# Shaping an antibody against a phage tail assembly chaperone

The target is a phage tail assembly chaperone from Vibrio lentus, or possibly one domain of it.

Target sequence: MEDNHLVHIEVKGKKYTLVRASAEEQDKILRLFKRYSATAVLQALALGGSEAGVLLAQSVAYGAFYEKASDEEIDFVLETLLYSAYEKDTETMLTLDYFHNLMGLREQILVEAFKANFQDFFDYLGLVGSNPIVSNPET

The binder is an antibody Fv, numbered sequentially along each chain. Starting design: VH: EVQLVESGGGLVQPGGSLRLSCAASGYTNSRHRINWVRQAPGKGLEWVGWILIRYGYKTYAADFKRRFTFSLDTSKSTAYLQMNSLRAEDTAVYYCAKIEHGLRTKSELENVWGQGTLVTVSS VL: DIQLTQSPSSLSASVGDRVTITCSASQDLSPRLNWYQQKPGKAPKVLIYFPSKLNSGVPSRFSGSGSGTDFTLTISSLQPEDFATYYCQQDRILPPTFGQGTKVEIK

This is the structural model for those sequences.
């Protein structure tokens, strides 16, 4: 098929095409999330190493990021995750003005974009949280 | 800031091929699209297509997608337009441009164009 | 593709004149209609975007208005450096498209 960078999703009955971030962009976004959200994520995973714990960790990471990140960092993440996205059937570009009075829809699409870029990482965190090491490190 | 320089234009016979280059400078970490826009002598602007500078994802205007191909050399920050099966009507100045289509919340539209490179298709 | 039709195709005007150029679209573009200026032998440059926002460094005599399918570029007092060709351009619906242009000439 056409490109391995494309992700096709459906939200509220409409189809969207998203573009995955590059490895460099993913690394930069993860560094920002680790900087602002690591403690809260680890605490959430300690409550549950299951799918529910992973979902809680994602929600906590999201909240902590927006609480602490600068406007420039937030703009970088939004732009990177939604870059070149469009509504498939109308070919309408997903811009800030597309989401006028539709900020809930934007958040839903951002969640899908985040999953497309980072689900493997959060699955790993869930695995580490649910499967503690056998050895007993001292401190 | 970003500067774009086209090269590779020249005279070519109908049915021939030519590769244009668009070298980008002045940026270090860009998620931009490089647009190709052409302008026949005495005519208006015509969008040819774009390529994402980092991913090589390509979008073509319908008239060009069978004969024109975009590519990138990310190590050189250079985009290429390969033109095949050229016709007299492809004679034009070809611009590469960074045209912001995006999600930006800032008050200014980033819009950077190269100087253009002339392609002449004649016998 | 979205068809953009400019009117007039050309006009002659004197320094100091008020100039109005219109752009009609085949479907709703609000707010993503932009205006470009191109001088002979030069690359185009953007003047106005989202159809009324003035780009950085563009003189205040330029203004844009309109919504839906009908948009207007106005030059309130034409200056010698404003003799150029003007294009409307949309980037709401893929692919981006340009109008056919309006040439503004000295009378």
């Amino acid at each position: 098929m056409e490109d391995n960078h494309l992700v096709h999703i459906e939200v509220k009955g409409k189809k969207y095409t998203l573009v995955r971030a590059s490895a460099e962009e993913q690394d930069k976004i993860l560094r920002l999330f680790k900087r602002y959200s690591a403690t809260a994520v680890l605490q959430a995973l300690a409550l549950g190493g299951s799918e529910a714990g992973v979902l809680l960790a994602q929600s906590v990471a999201y909240g902590a990021f927006y609480e602490k990140a600068s406007d420039e960092e937030i703009d970088f993440v939004l732009e990177t995750l939604l870059y070149s996205a469009y509504e498939k059937d109308t070919e309408t570009m997903l811009t800030l003005d597309y989401f006028h009075n539709l900020m809930g829809l934007r958040e839903q699409i951002l969640v899908e974009a985040f999953k497309a870029n980072f689900q493997d990482f959060f699955d790993y965190l869930g695995l580490v949280g649910s499967n503690p090491i056998v050895s007993n490190p001292e401190t | 800031e970003v500067q774009l320089v086209e090269s590779g234009g020249g005279l070519v016979q109908p049915g021939g091929s030519l590769r244009l280059s668009c070298a980008a400078s002045g940026y270090t970490n860009s998620r931009h699209r490089i647009n190709w826009v052409r302008q026949a002598p005495g005519k208006g602007l015509e969008w040819v297509g774009w390529i994402l500078i980092r991913y090589g994802y390509k979008t073509y205007a319908a008239d060009f997608k069978r004969r024109f191909t975009f590519s990138l050399d990310t190590s050189k920050s250079t985009a290429y337009l390969q033109m095949n099966s050229l016709r007299a009507e492809d004679t034009a100045v070809y611009y590469c441009a960074k045209i912001e289509h995006g999600l930006r919340t800032k008050s200014e539209l980033e819009n950077v164009w190269g100087q253009g490179t002339l392609v002449t298709v004649s016998s | 593709d979205i068809q953009l039709t400019q009117s007039p195709s050309s006009l002659s005007a004197s320094v100091g004149d008020r100039v109005t150029i219109t752009c009609s679209a085949s479907q709703d573009l609000s707010p993503r209609l932009n205006w470009y200026q191109q001088k002979p032998g030069k690359a185009p440059k953007v003047l106005i975007y989202f159809p009324s926002k003035l780009n950085s460094g563009v003189p205040s005599r330029f203004s844009g208005s309109g919504s839906g399918t009908d948009f207007t570029l106005t030059i309130s007092s034409l200056q010698p450096e404003d003799f150029a060709t003007y294009y409307c351009q949309q980037d709401r619906i893929l692919p981006p498209t340009f109008g056919q242009g309006t040439k503004v000439e000295i009378k």

The site spans helices and loops. Its acidic residues include E25, D75, E79, E91 and D97, while V19, Y83, Y86 and M93 offer nonpolar surface. At the start, the heavy chain covers the region around target V19, E25 and Y83, and the light chain follows the stretch from target E91 to D97.

All structures and outcomes here are computed predictions, with no experimental confirmation.

## The CDR3 loops and the stretch around target M93

The first candidate combines heavy E100D, heavy G102R and light D91K. Neither heavy residue has a steady target contact, and light D91 only grazes target M93. Predicted affinity is lower, and the complex cannot be placed with confidence. The contacts do not explain this, though replacing a flexible glycine might disturb the shape of CDR-H3.

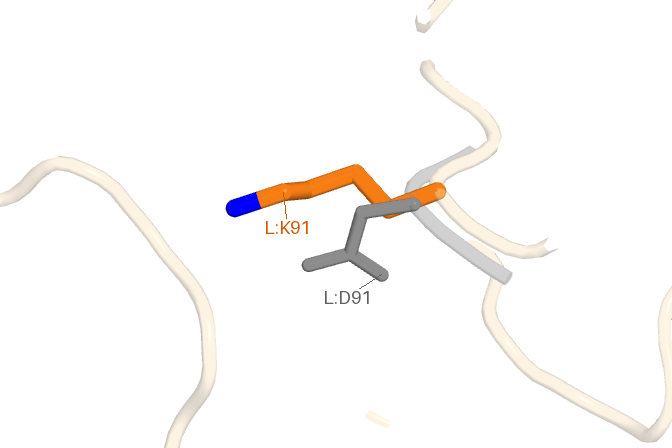
Light D91K is laid onto the earlier pose, with the old side chain gray and the new one orange; target residues, blue in close-ups, are too distant to appear here. The close-ups each come from a single predicted structure, whose polar contacts are dashed; the discussion ignores those that don't recur across predictions.

Next come light R92N and L94N. Light R92 and L94 form backbone-to-backbone hydrogen bonds with target M93 and E91 respectively, and the leucine rests against target Y86 and M93. The modelled interaction gets weaker, with no reliable pose. Asparagine can make the same backbone bonds, but its polar amide may suit the nonpolar patch poorly.

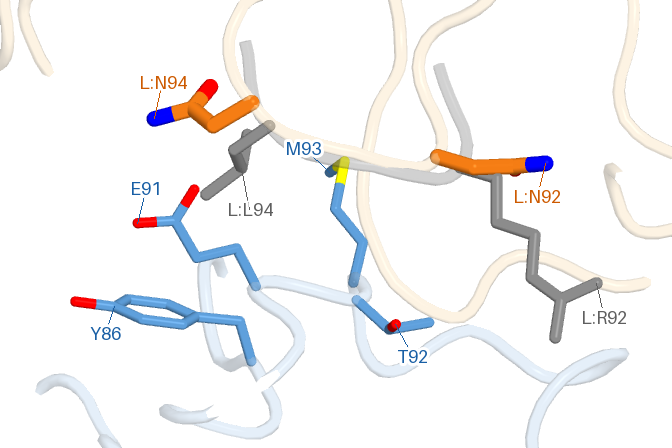
Light L94N and R92N are laid onto the earlier pose beside target Y86, E91, T92 and M93.

Another candidate pairs light R32E with light L94Y. The arginine lies against target T95 and forms a salt bridge with target D97, while the leucine meets target Y86 and M93. The pair is expected to reduce affinity, and its placement is uncertain. Glutamate could repel target D97, and tyrosine may be too bulky for the leucine's place.

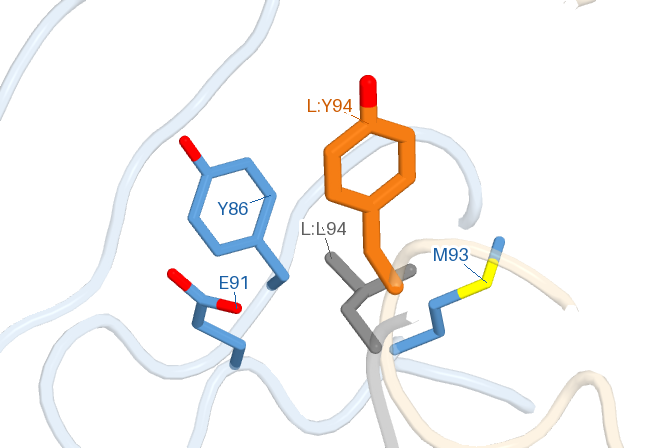
Light L94Y is shown with target Y86, E91 and M93.

## The heavy-chain and light-chain sides of the site

Heavy Y55F is tried with light R92Y. Heavy Y55 touches target H5, V19 and S22 and hydrogen-bonds to the backbone of target R20; light R92 pairs with the backbone of target M93. Predicted affinity falls, and no dependable pose emerges. Phenylalanine lacks tyrosine's hydrogen-bonding hydroxyl, a plausible cost, although either edit could be responsible.

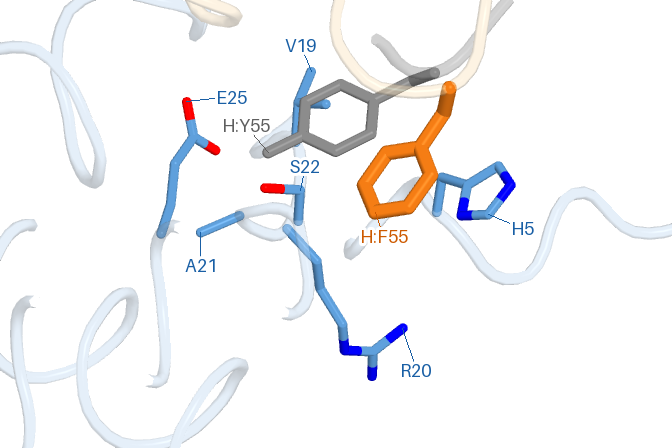
Heavy Y55F appears among target H5, V19, R20, A21, S22 and E25.

Heavy R33K and light R32H replace two arginines. The first hydrogen-bonds to target Y83 and S84, and the second bridges to target D97. The modelled interaction weakens, so the starting design remains the best design so far. The new geometry is unresolved, but histidine, shorter and mostly neutral, probably makes a poor partner for the aspartate.

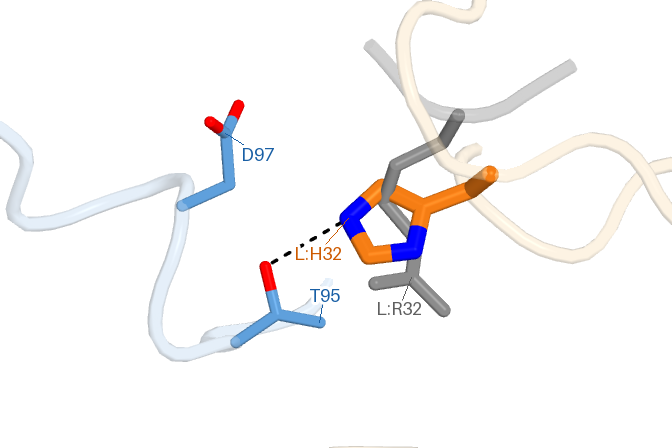
Light R32H is drawn beside target T95 and D97.

The next candidate carries heavy H101L and light L94I. The histidine has no consistent target contact, while the leucine occupies the patch formed by target Y86 and M93. Predicted affinity is much higher, and both edits are carried forward.

Light I94 keeps the leucine's contacts, and heavy L101 still has no steady partner. Elsewhere, heavy S30 gains a hydrogen bond to target E25, and heavy R54 gains one to the backbone of target T80. Heavy I53 takes over backbone bonding to target Y83 from heavy R31 and R33. The benefit may therefore come from a resettling of the heavy loops, which cannot be assigned to either edit alone.

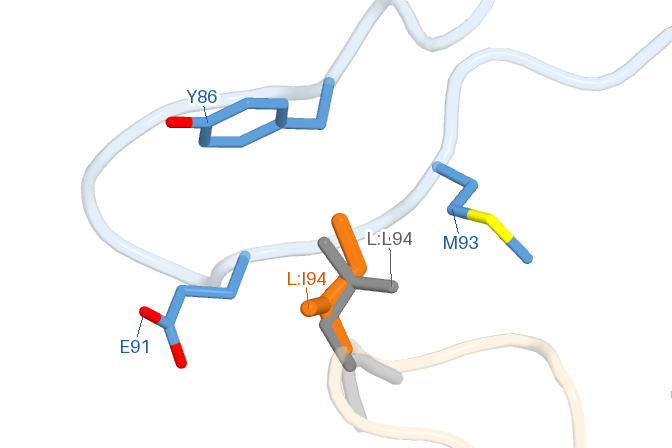
Light L94I is shown against target Y86, E91 and M93.

## The heavy loops around target V19 and E79

Heavy Y27L, heavy Y55T and light D91Y come together. Heavy Y27 has no steady contact, and light D91 only brushes target M93. Heavy Y55 now touches target H5, V19 and A21 and bonds to that alanine's backbone. The modelled interaction gets much weaker, without a trustworthy pose. Threonine has a hydroxyl but little reach, so this result and the earlier phenylalanine suggest that heavy position 55 may need both ring and hydroxyl.

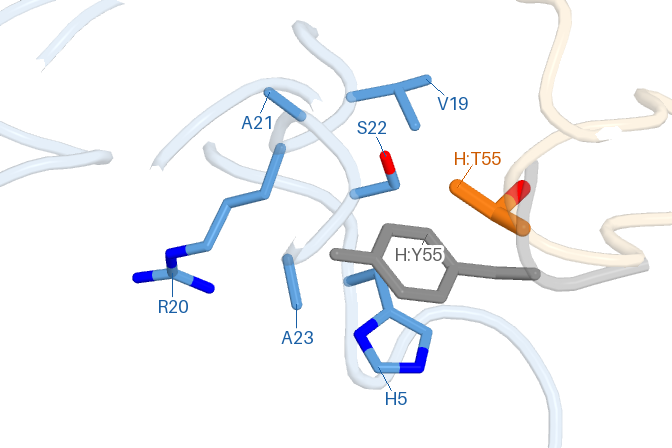
Heavy Y55T is laid onto the earlier pose near target H5 and V19 through A23.

The following candidate makes heavy R31L, Y57V and R104T. Heavy R31 contacts target F76, T80 and Y83 and forms a salt bridge with target E79. Heavy Y57 meets target E2 and L6, and heavy R104 meets target E79 and L82. The combination is expected to enhance affinity and becomes the best design so far.

Heavy T104 touches target D75 and hydrogen-bonds to target E79, while heavy L31 and V57 make little or no contact. Heavy H32 now reaches target Y83, and heavy W50 and L101 reach target M93, although hydrogen bonds from heavy S30, I53 and L103 disappear. Smaller side chains may let the loops settle more favorably, enough to outweigh a lost salt bridge.

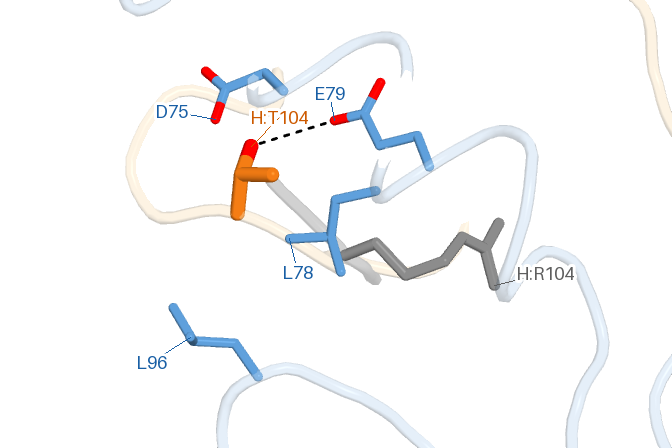
Heavy R104T is shown with target D75, L78, E79 and L96, with the old binder laid onto the new pose.

Heavy R54H, L101D and T105E are tried next. Heavy R54 bonds to the backbones of target V19 and T80, lies against target V19 and A21, and bridges to target E25. Heavy L101 and T105 touch target M93 and L96 respectively. Predicted affinity drops sharply. Heavy H54 contacts target S22 and E25 without the arginine's hydrogen bonds or salt bridge, and the two new acids hardly reach the target. Both the lost bonds and the negative charge added near an acidic surface probably contribute.

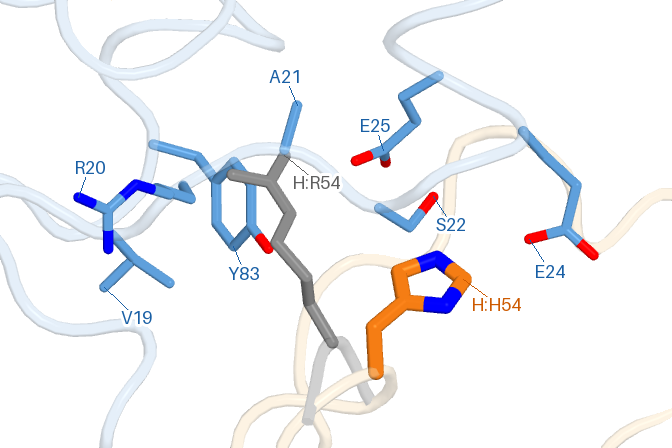
Heavy R54H appears with target residues including V19, S22, E25 and Y83.

## The light loops from target E91 to D97, together with CDR-H2

Light P31A and D91E alter a proline that rests on target D97 and an aspartate that skims target M93. The pair is expected to reduce affinity. Light A31 loses the contact, light E91 remains marginal, and the backbone bond between heavy G102 and target L96 disappears. Proline may supply useful loop rigidity as well as contact surface.

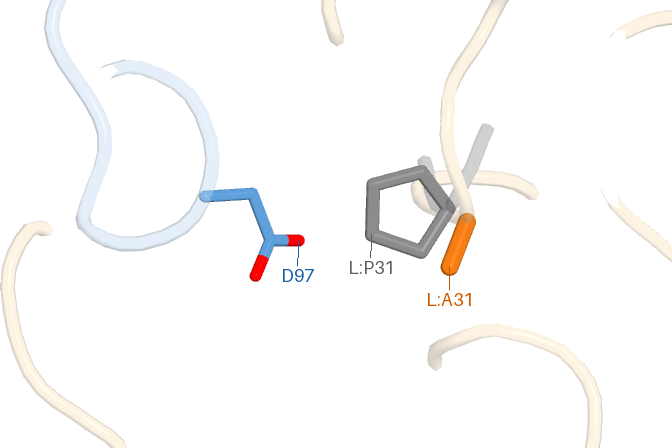
Light P31A is drawn next to target D97.

Light R32F and I93V change the salt-bridge partner of target D97 and an isoleucine touching target T92. The modelled interaction becomes far weaker. Light F32 still contacts target T95 and D97 but cannot form the bridge, and light V93 shifts to target E91. Filling the space at light position 32 seems insufficient without the charge, though the valine may share the cost.

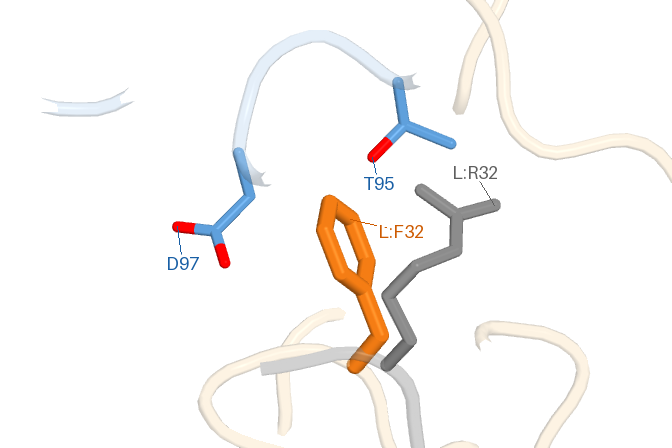
Light R32F is shown with target T95 and D97.

Another candidate combines heavy R54N with light R32D and I93T. The arginines bridge to target E25 and D97 respectively, and the isoleucine meets target T92. Predicted affinity is much lower, and the binding geometry is uncertain. Losing both bridges and putting an acid opposite target D97 is a likely explanation.

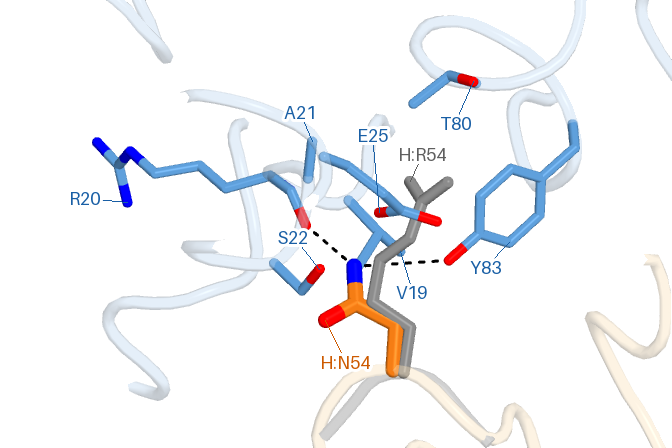
Heavy R54N appears among target V19 through S22, E25, T80 and Y83.

Light R32N and R92N put neutral amides in place of the arginines that engage target D97 and the backbone of target M93. The modelled interaction gets weaker. Light N92 preserves its backbone bond, whereas light N32 has no steady contact, and heavy T105 leaves target L96. This points toward light position 32 as the larger loss, without isolating it.

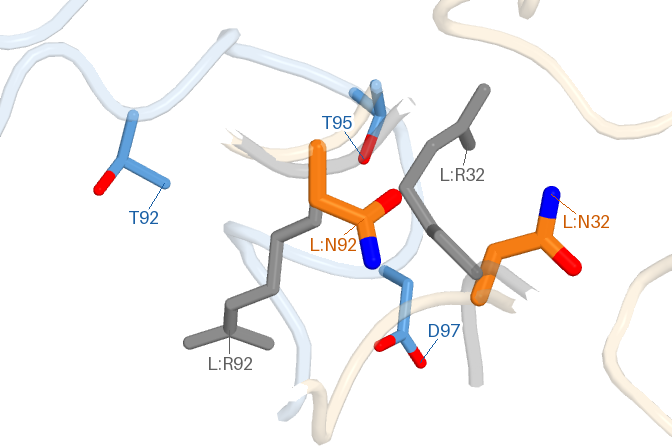
Light R92N and R32N are drawn with target T92, T95 and D97.

Light I93T is now paired with light P95R. The isoleucine touches target T92, and the proline has no consistent partner. Predicted affinity is higher, and both edits join the best design so far.

Both new residues contact target E91, and light R95 forms a salt bridge with it. Heavy R54 adds contact with target R20 and a hydrogen bond to target Y83, and heavy V57 reaches target V19. Heavy W50 and L101 leave target M93, and heavy L52 leaves target S84. The new charge pair is a plausible source of the gain, but removing proline may also reshape the loop, and the threonine's share is unknown.

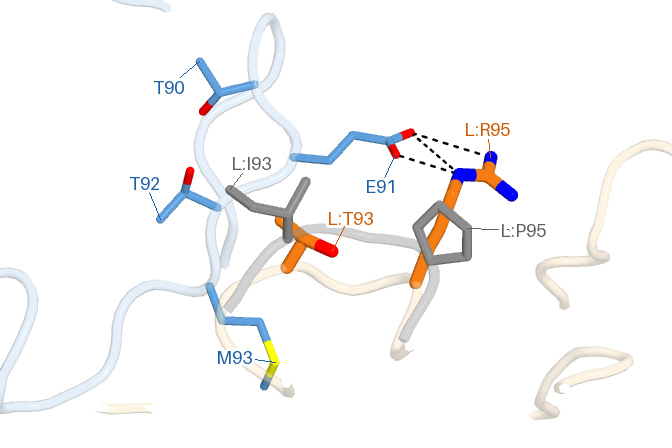
Light I93T and P95R are shown beside target T90, E91, T92 and M93.

Heavy R54N and light R32N are then combined. Heavy R54 bridges to target E25 and hydrogen-bonds to target V19, T80 and Y83, while light R32 bridges to target D97. These edits are expected to reduce affinity. Heavy N54 only grazes target S22 and E25, and light N32 makes no lasting contact. Asparagine seems to lack the reach and charge these positions use.

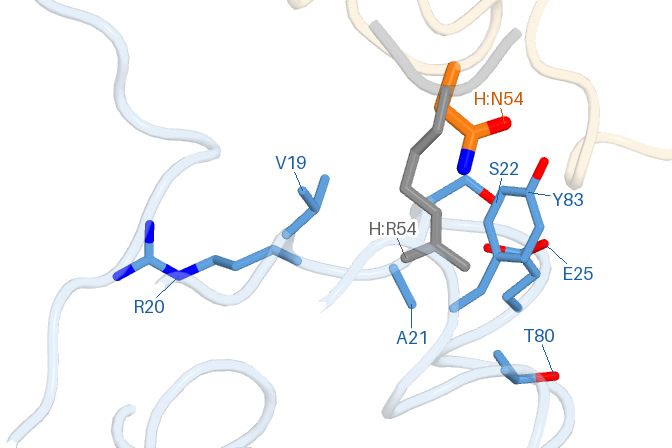
Heavy R54N is drawn with target V19 through S22, E25, T80 and Y83.

Heavy L52Y comes with light R92N. The leucine lies against target V19 and Y83; the arginine touches target T92 and pairs with the backbone of target M93. Predicted affinity is lower. Heavy Y52 merely brushes target S84, and nearby heavy R54 loses its hold on target V19 and R20. Light N92 keeps its backbone bond but loses target T92. The larger ring may fit poorly and displace its neighbor.

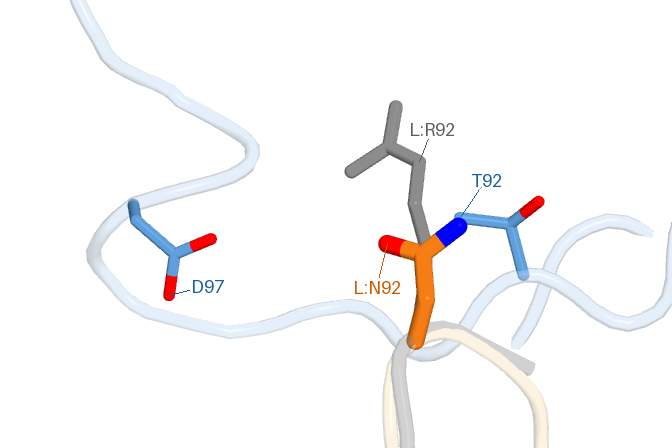
Light R92N is shown near target T92 and D97.

## The whole interface

The overall best design carries heavy R31L, Y57V, H101L and R104T with light I93T, L94I and P95R. Its predicted affinity is much higher than that of the starting design, and its interface is modelled with confidence.

Final design: VH: EVQLVESGGGLVQPGGSLRLSCAASGYTNSLHRINWVRQAPGKGLEWVGWILIRYGVKTYAADFKRRFTFSLDTSKSTAYLQMNSLRAEDTAVYYCAKIELGLTTKSELENVWGQGTLVTVSS VL: DIQLTQSPSSLSASVGDRVTITCSASQDLSPRLNWYQQKPGKAPKVLIYFPSKLNSGVPSRFSGSGSGTDFTLTISSLQPEDFATYYCQQDRTIRPTFGQGTKVEIK

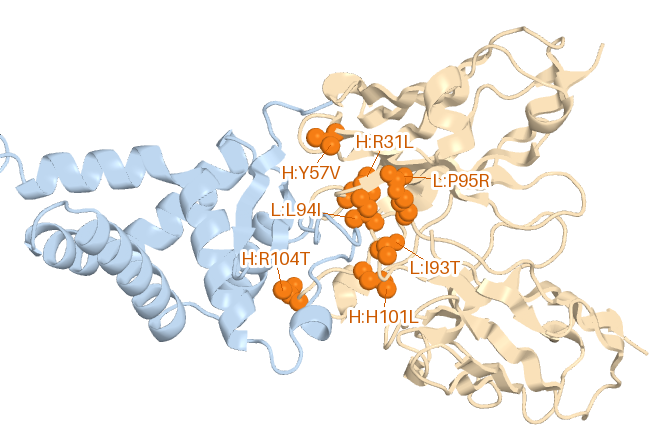
The whole final complex shows the target in pale blue and the binder in pale orange, with side chains that differ from the start as orange spheres.

Because every candidate changes several residues, preferences at single positions are inferences. The predictions favor arginines that reach particular acids: heavy R54 at target E25, light R32 at target D97 and light R95 at target E91. Positive charge is not needed everywhere. Around target D75, L78 and E79, the favored design uses heavy T104 and T105 for contact and heavy H32 for a hydrogen bond.

On the nonpolar patches, the predictions favor medium-sized aliphatic side chains, with heavy L52 against target V19 and Y83 and light I94 against target Y86. They also favor tyrosine's ring and hydroxyl at heavy 55, proline at light 31, and a CDR-L3 whose backbone pairs with target M93 and E91 through light R92 and I94.

They argue against shortening or neutralizing heavy R54 and light R32, adding acids opposite this acidic site, and putting tyrosine at heavy 52 or light 94.